# Design review: an antibody Fv against cerato-platanin

The starting design is an antibody Fv modelled with both variable domains against a cerato-platanin from Fomitopsidaceae. None of these antibodies has been made or tested; structures and binding outcomes alike are computed.

Target sequence: MRVSVLSSLTALAMSTLVFAQITPPIYDEVSFSSKYTDTNASVDTLTCGDQLAAEGYATVGAIPGNIAGFANITSADSSLCGKCYVLEYAGAFLTVRVVDTAGDGFVVTKGAYETLTGNQTPIPPSVDARVLEGPTSC

Starting design: VH: EVQLVESGGGLVQPGGSLRLSCAASGFTSSISRNHWVRQAPGKGLEWVASIIAKYGITYYADSVKGRFTISADTSKNTAYLQMNSLRAEDTAVYYCARTEISGGAPNSLDYWGQGTLVTVSS VL: DIQMTQSPSSLSASVGDRVTITCRASQSTGNNLAWYQQKPGKAPKLLIYSSSKLESGVPSRFSGSRSGTDFTLTISSLQPEDFATYYCQQGFGGVFTFGEGTKVEIK

Folding the sequences together gives this model.
């Protein structure tokens, strides 16, 4: 009975979701930049600047949360603008709001990067972080 | 009041199985890590396993990989340790511990239960 | 796994003494190191996290410091309630390792 076997396999796969990760983890590169340290900079300097201004944020420092550039933001009207991602590296967690393009992966502030990497010395130039959630509303 | 309560310890023969439970209460954090740490009689602390239940992420000490399985039931705020193929060297007090990840110390053990004894003996 | 070499294994001291306990990591952990106190028959208690940060409710006579892969717990003036066993612990990479412990005894 071919249908009975398929039903059993489907039920078994569903029953294991509660206790184990059944999909491969998603990783992306995380690096840091000084670009976001000028909290008085206009949001017009960011790829998502028009959307941020429409939400009432005039400056980089007014944007809530840990902001980041993200390579998948390719234009000012990207649906990713303002969305949040949860990143994990080495047991540490960081939630970022993506507001800008980047050359590769996520680009965060040095302070956020140090939170994620545990203040390693020397500071690695980049890390591969697990992407646990996103894009989501913040 | 925050609380961790272990249960399920006891006497078991070598090769046997046992399931430990850790019930958590009074915690408000959205992301936490639940751990098992053991201490053999007269010995130091040994971390065994941890889980971040929200994401299903698990970690194991090399000494228990393939024999122990950590799991969680978020609806009951309870973590479990399934211990199979038990050996005499698994005899220890098993502590449940918890890390409040959003609290700024993601790699430390903020909260501890009082422990449950597992004895593996013929 | 990252090995933690803790020293000494035991020491004897008097009330009022300055006590120093060290841990060395076999490779870099950054500041991801914690210190715990354990009294007989009790669960461990967190003292110091992130190498040097004092846990809430822990007396200021406890301090932690880091130099590279070497970590130090200091008790500036030992009190009667400080006679216990102390452990360091690293957690980089989500895999946790304890030092072997240091028993602090009354001289």
């Amino acid at each position: 009975m071919r249908v009975s076997v398929l039903s059993s396999l489907t039920a078994l796969a569903m029953s294991t979701l509660v206790f184990a990760q059944i999909t491969p983890p998603i990783y992306d590169e995380v690096s840091f930049s000084s670009k976001y340290t000028d909290t008085n900079a206009s949001v017009d300097t960011l790829t998502c600047g028009d959307q941020l201004a429409a939400e009432g944020y005039a400056t980089v420092g007014a944007i809530p949360g840990n902001i980041a550039g993200f390579a998948n933001i390719t234009s000012a009207d990207s649906s990713l603008c303002g969305k949040c991602y949860v990143l994990e590296y080495a047991g540490a967690f960081l939630t970022v709001r993506v507001v800008d393009t980047a050359g590769d992966g996520f680009v965060v502030t040095k302070g956020a990067y140090e939170t994620l990497t545990g203040n390693q010395t020397p500071i690695p130039p980049s890390v591969d972080a697990r992407v646990l959630e996103g894009p989501t509303s913040c | 009041e925050v609380q961790l309560v272990e249960s399920g310890g006891g006497l078991v023969q070598p090769g046997g199985s046992l399931r430990l439970s850790c019930a958590a209460s009074g915690f408000t954090s959205s992301i936490s890590r639940n751990h098992w740490v053991r201490q053999a009689p007269g010995k130091g602390l040994e971390w065994v396993a941890s889980i971040i239940a929200k994401y299903g992420i698990t970690y194991y000490a090399d000494s228990v990989k393939g024999r122990f399985t950590i799991s969680a039931d978020t609806s009951k705020n309870t973590a479990y340790l399934q211990m199979n193929s038990l050996r005499a060297e698994d005899t220890a007090v098993y502590y449940c511990a918890r890390t409040e990840i959003s609290g700024g110390a993601p790699n430390s053990l903020d909260y501890w239960g009082q422990g449950t004894l597992v004895t593996v003996s013929s | 796994d990252i090995q933690m070499t803790q020293s000494p294994s035991s020491l004897s001291a008097s009330v009022g003494d300055r006590v120093t306990i060290t841990c060395r990591a076999s490779q870099s952990t950054g500041n991801n190191l914690a210190w715990y106190q354990q009294k007989p028959g009790k669960a461990p208690k967190l003292l110091i996290y992130s190498s040097s940060k004092l846990e809430s409710g822990v007396p200021s006579r406890f301090s932690g410091s880091r130099s590279g892969t070497d970590f130090t717990l200091t008790i500036s003036s030992l009190q009667p309630e400080d006679f216990a066993t102390y452990y360091c612990q690293q957690g980089f990479g989500g895999v946790f390792t304890f030092g072997e412990g240091t028993k602090v005894e009354i001289k």

Numbering is sequential along each chain, rather than by an antibody scheme.

The heavy chain covers the target's strands. Heavy Ile52, Tyr55 and Ile101 gather around target Phe93, with Tyr55 also reaching target Leu132 and Glu133. Heavy Ile57 lies against target Arg130 and Leu132, heavy Pro106 rests on target Ala92, and heavy Arg33 hydrogen-bonds to the backbone of target Gly91.

The light chain mainly meets loops. Light Asn31 and Gly93 form backbone hydrogen bonds with target Gly118 and Ala90, respectively. Light Phe92 sits against target Tyr89, Ala90 and Gln120, and light Ser28 hydrogen-bonds to that glutamine.

## 1. Light Asn32→Ala

After light Asn32→Ala, predicted affinity is about the same. Both side chains only graze target Gly118, suggesting that the amide contributes little at this CDR-L1 position. Heavy Arg33 loses its bond to target Gly91 without evident cost. The starting sequence remains the working design.

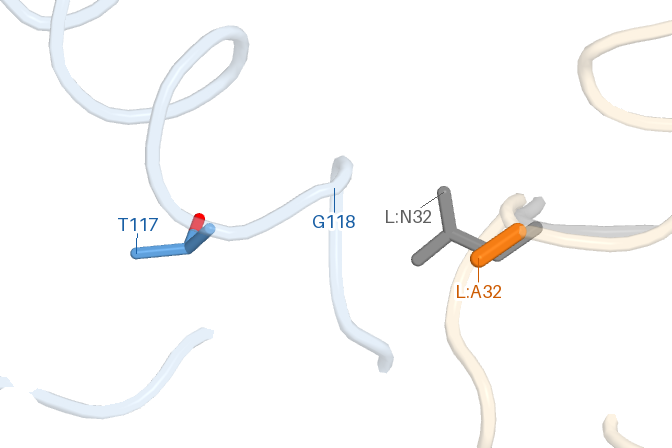
Light Asn32→Ala beside target Thr117 and Gly118, with the old side chain gray, the new one orange and target residues blue. Each close-up shows one of several predicted models, with close polar atoms joined by dashes; a bond that most other predictions lack is treated as absent in the text.

## 2. Heavy Tyr59→Arg and light Gly91→Asp

This variant pairs heavy Tyr59→Arg with light Gly91→Asp, and its predicted binding is weaker than the working design's. Beforehand, the tyrosine brushes target Glu88 and Gly91, and the light-chain glycine brushes target Ala90.

The variant cannot be placed reliably, so its contacts are unknown. Both changes bring charge to the interface, which can be costly if partly buried, but neither can be singled out. Both are dropped.

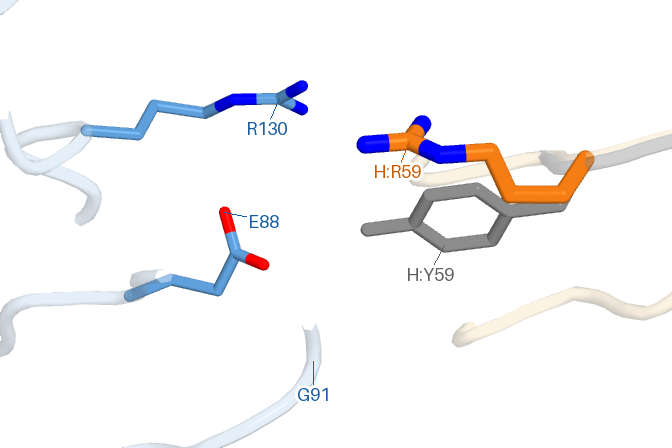
Heavy Tyr59→Arg, laid onto the earlier design's pose, with target Glu88, Gly91 and Arg130.

## 3. Heavy Pro106→Ile and light Phe92→Leu

The binding prediction for heavy Pro106→Ile with light Phe92→Leu is a large loss. In the working design, the proline meets target Ala92 and the phenylalanine spans target Tyr89, Ala90 and Gln120.

No dependable pose emerges for the variant. Although both replacements are hydrophobic, one removes a restraint on CDR-H3 and the other a broad aromatic face from CDR-L3. Either could matter, and neither is kept.

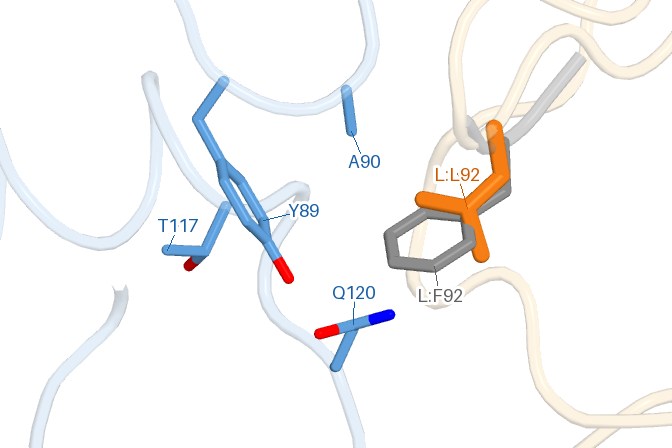
Light Phe92→Leu with target Tyr89, Ala90, Thr117 and Gln120.

## 4. Light Gly30→Ser

Once light Gly30→Ser is made, the modelled interaction is about as strong as before. Glycine skims target Gly118, Asn119 and Gln120, whereas serine skims target Thr117 and Gly118 in a shifted pose. Heavy Tyr55 leaves target Phe93, and light Phe92 leaves target Tyr89. A small polar side chain seems tolerated here, but it is not adopted.

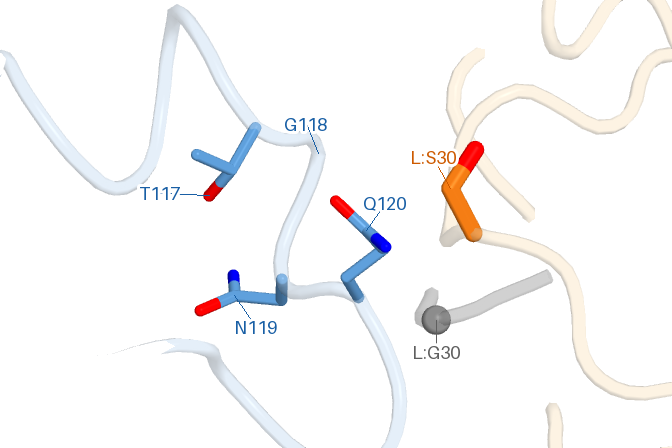
Light Gly30→Ser beside target Thr117 through Gln120.

## 5. Light Ser51→Ala

As a variant of the working design, light Ser51→Ala is predicted to bind about equally well. Neither residue makes consistent contact with the target from this CDR-L2 position, which probably explains why the hydroxyl is dispensable. Serine stays.

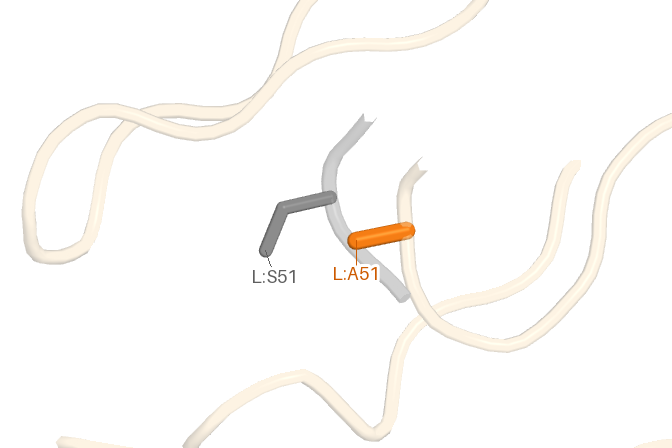
Light Ser51→Ala, with no target residue near enough to draw.

## 6. Heavy Asn107→Pro

After heavy Asn107→Pro, predicted affinity is higher. Direct contact remains marginal, moving from target Ala90 and Gly91 to Gly91 and Ala92. However, the pose shifts and CDR-H3 gains hydrogen bonds involving backbone atoms: heavy Ser102 with target Thr95, and heavy Gly103 with target Asn66 and Thr95.

Proline restricts the backbone and may favor a loop shape that permits these bonds. The gain comes despite lost packing between heavy Tyr55 and target Phe93, heavy Pro106 and target Ala92, and light Phe92 and target Tyr89. The change enters the working design.

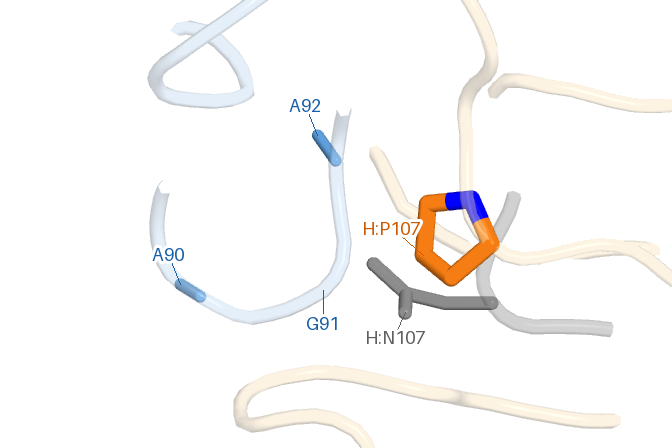
Heavy Asn107→Pro with target Ala90, Gly91 and Ala92.

## 7. Light Gly93→Gln

The variant here is light Gly93→Gln, and its computed binding is weaker than the working design's. Glutamine keeps the backbone bond to target Ala90 and adds packing against it, while heavy Ser102 loses its bond to target Thr95. The extra contact may not repay the loss of glycine's compactness or backbone freedom. Glycine is retained.

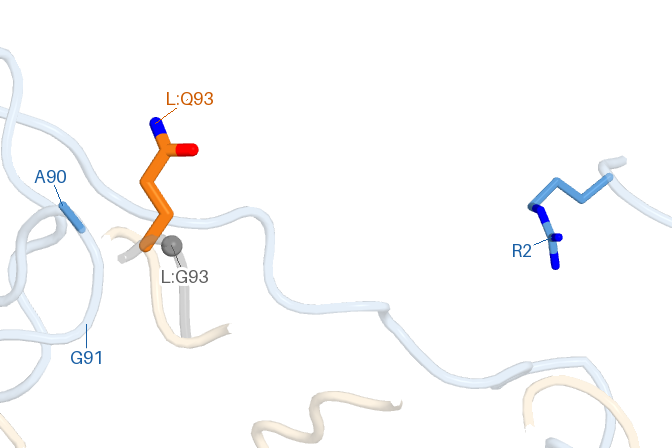
Light Gly93→Gln with target Arg2, Ala90 and Gly91.

## 8. Heavy Ser102→Thr and light Phe92→Tyr

The binding prediction for heavy Ser102→Thr with light Phe92→Tyr is essentially no change. Tyrosine rests on target Ala90 as phenylalanine does, consistent with either ring serving there. Threonine gives up serine's bond to target Thr95, and heavy Gly103 loses its bond to target Asn66. Those bonds may be worth little, or the changes may offset each other. Neither is carried forward.

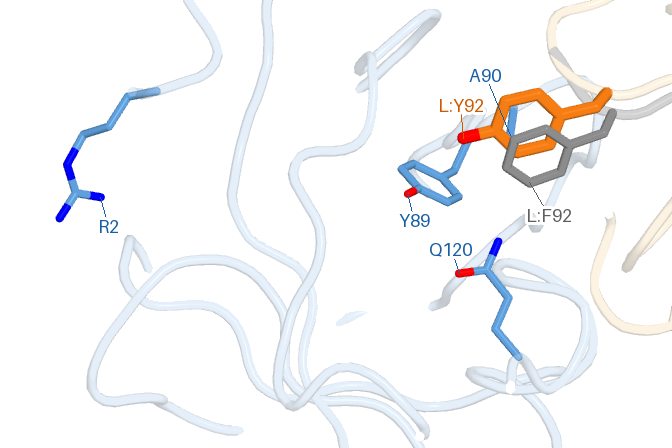
Light Phe92→Tyr with target Arg2, Tyr89, Ala90 and Gln120.

## 9. Light Asn32→Tyr

Once light Asn32→Tyr is made, the predicted interaction is strengthened. Where asparagine only grazes target Gly118, tyrosine lies against target Ala90, Ala92, Thr117 and Gly118 and hydrogen-bonds to the backbone of target Leu116, Thr117 and Gly118.

Small target residues leave backbone accessible, which plausibly suits a large ring tipped with a hydroxyl. In this light, the neutral alanine result of trial 1 suggests an underused position. Tyrosine joins the working design.

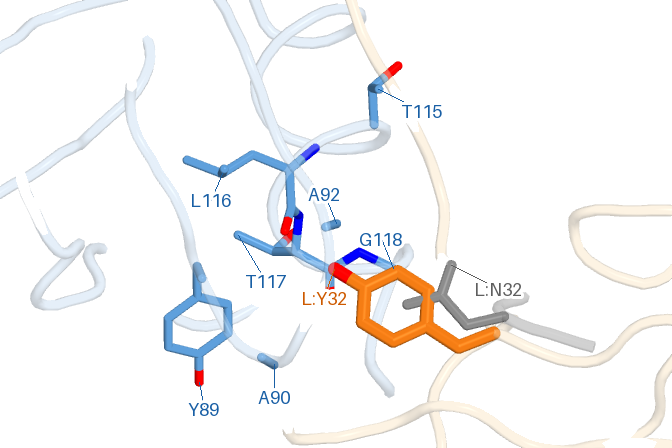
Light Asn32→Tyr among target Tyr89, Ala90, Ala92 and Thr115 through Gly118.

## 10. Light Asn31→Phe and light Tyr32→Arg

With light Asn31→Phe and Tyr32→Arg, the working design becomes a weaker predicted binder. Phenylalanine preserves the backbone bond and packing with target Gly118 and also reaches target Asn119. Arginine bonds to the backbone of target Tyr89, Ala90 and Leu116 and keeps much of tyrosine's packing, but loses target Thr117.

Elsewhere, heavy Ser102 parts from target Thr95 and heavy Pro107 from target Ala92. A flexible, charged side chain may suit this patch less than a ring, though the paired change prevents a firm attribution. Both are discarded.

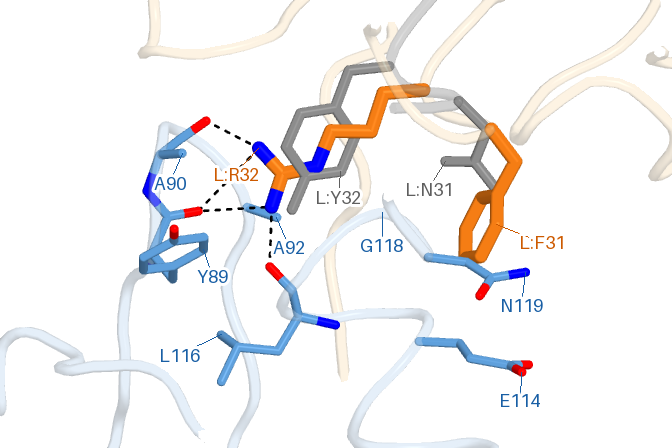
Light Asn31→Phe and Tyr32→Arg with target Tyr89, Ala90, Ala92, Leu116, Gly118 and Asn119.

## 11. Light Gly94→Thr

After light Gly94→Thr, predicted affinity is lower. Glycine lightly meets target Ala90 and Gly91, while threonine finds no lasting contact. Heavy Ser102 and Gly103 lose their bonds to target Thr95, and heavy Ala105 loses its packing against target Phe93.

New contacts, from heavy Ile31 to target Val86 and light Tyr32 to the target Thr115 backbone, apparently do not compensate. A branched residue in CDR-L3 may disturb how CDR-H3 sits. Glycine stays.

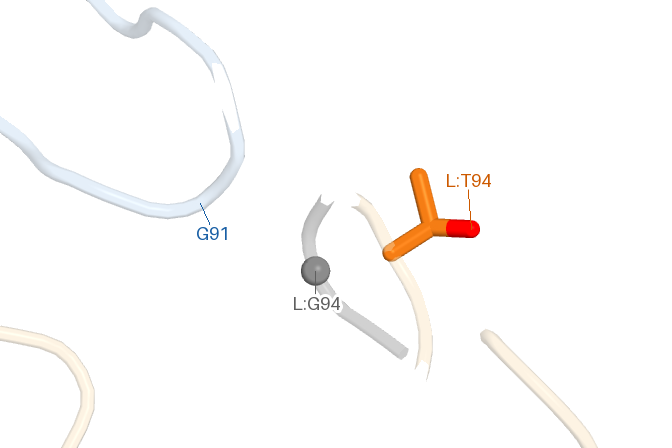
Light Gly94→Thr near target Gly91.

## 12. Heavy Ala105→Asp

This trial assesses heavy Ala105→Asp, and its modelled binding is stronger than the working design's. Alanine rests against target Phe93 and shares a backbone bond with it; aspartate instead lies against Thr115 in a target helix.

The pose shifts, and heavy Gly104 takes over the backbone bond. Heavy Tyr55 returns to target Phe93 and light Phe92 to target Tyr89, while the CDR-H3 bonds to target Asn66 and Thr95 disappear. Aspartate shows no salt bridge, so the benefit may come from this reseating. The change is kept.

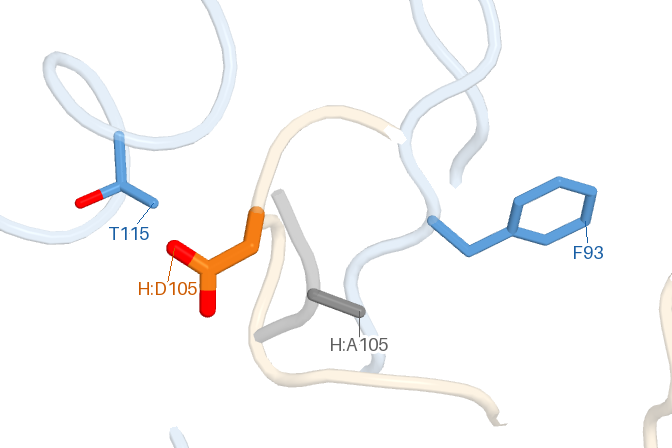
Heavy Ala105→Asp with target Phe93 and Thr115.

## 13. Heavy Ile57→Phe

The binding prediction for heavy Ile57→Phe is a loss. Both side chains lie against target Arg130 and Leu132, so the contacts do not explain the difference. This CDR-H2 position keeps its isoleucine.

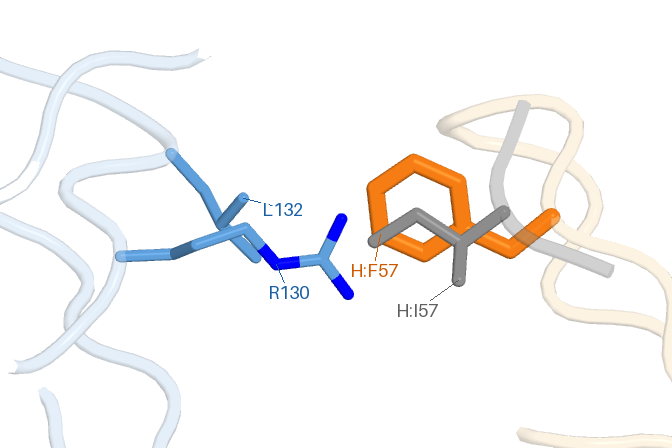
Heavy Ile57→Phe with target Arg130 and Leu132.

## 14. Heavy Lys54→Arg and heavy Ile101→Leu

Once heavy Lys54→Arg and Ile101→Leu are made, the predicted interaction is strengthened. Arginine maintains lysine's salt bridge to target Glu133, and leucine maintains isoleucine's contact with target Phe93. Heavy Tyr55 additionally reaches target Val86, while heavy Arg33 loses its bond to target Gly91.

Arginine's broader charged group or leucine's different branching may refine the fit, but their effects cannot be separated. Both are carried forward.

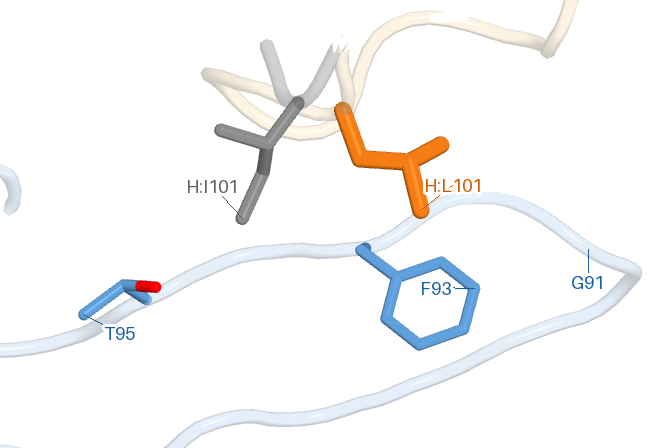
Heavy Ile101→Leu with target Gly91, Phe93 and Thr95.

## 15. Light Gly93→Asn

As a variant of the working design, light Gly93→Asn is a far weaker predicted binder. Its own backbone bond to target Ala90 survives, but that of neighboring light Gly94 is lost. Light Phe92 also leaves target Tyr89, and heavy Pro107 leaves target Ala92, although heavy Arg33 regains target Gly91 and light Tyr32 regains target Thr117.

Together with trial 7, this suggests that the loop relies on glycine's size or flexibility to seat its neighbors. The change is rejected.

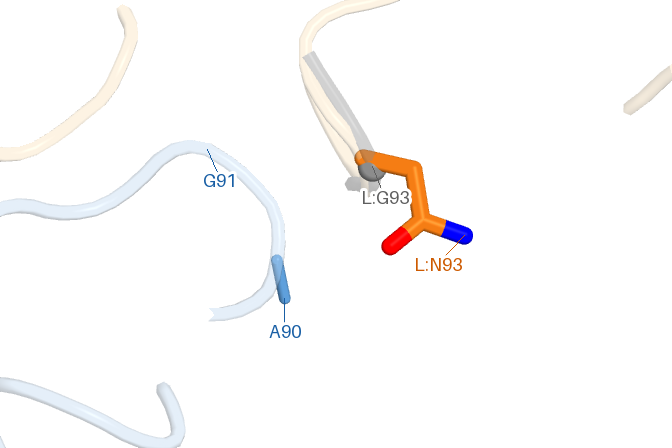
Light Gly93→Asn with target Ala90 and Gly91.

## The final design

The best design is that of trial 14, carrying heavy Lys54→Arg, Ile101→Leu, Ala105→Asp and Asn107→Pro, plus light Asn32→Tyr. It is predicted to bind far better than the start, and its interface is modelled with confidence.

Final design: VH: EVQLVESGGGLVQPGGSLRLSCAASGFTSSISRNHWVRQAPGKGLEWVASIIARYGITYYADSVKGRFTISADTSKNTAYLQMNSLRAEDTAVYYCARTELSGGDPPSLDYWGQGTLVTVSS VL: DIQMTQSPSSLSASVGDRVTITCRASQSTGNYLAWYQQKPGKAPKLLIYSSSKLESGVPSRFSGSRSGTDFTLTISSLQPEDFATYYCQQGFGGVFTFGEGTKVEIK

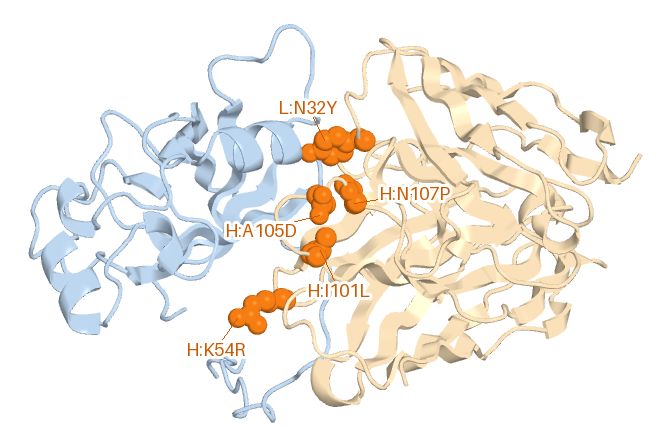
The final complex, with the target pale blue, the antibody pale orange and side chains that differ from the start as orange spheres.

## What this target wants

On the target's strands, the predictions favor hydrophobic cover with a positive charge alongside. Heavy Ile52, Tyr55 and Leu101 surround target Phe93, heavy Ile31 and Ile57 cover target Val86 and Leu132, and heavy Arg54 pairs with target Glu133. In CDR-H3 they favor heavy Asp105 and Pro107, probably for how the loop sits, with heavy Gly104 bonding to the target Phe93 backbone.

At the target's loops, they favor aromatic rings and close backbone pairing. Light Tyr32 bridges the regions around target Ala90 and Gly118, and light Phe92 covers target Tyr89 and Ala90. Light Gly93 and Gly94 bond to target Ala90, while light Asn31, framework Arg66 and Ser28 bond to target Gly118, Asn119 and Gln120, respectively.

The predictions argue against replacing light Gly93 or Gly94, and against phenylalanine at heavy 57. They also disfavor three combinations, each tried only as a pair: heavy Arg59 with light Asp91, heavy Ile106 with light Leu92, and light Phe31 with Arg32. Overall, they favor a tyrosine between the target's loops and glycine where CDR-L3 runs against the target's backbone.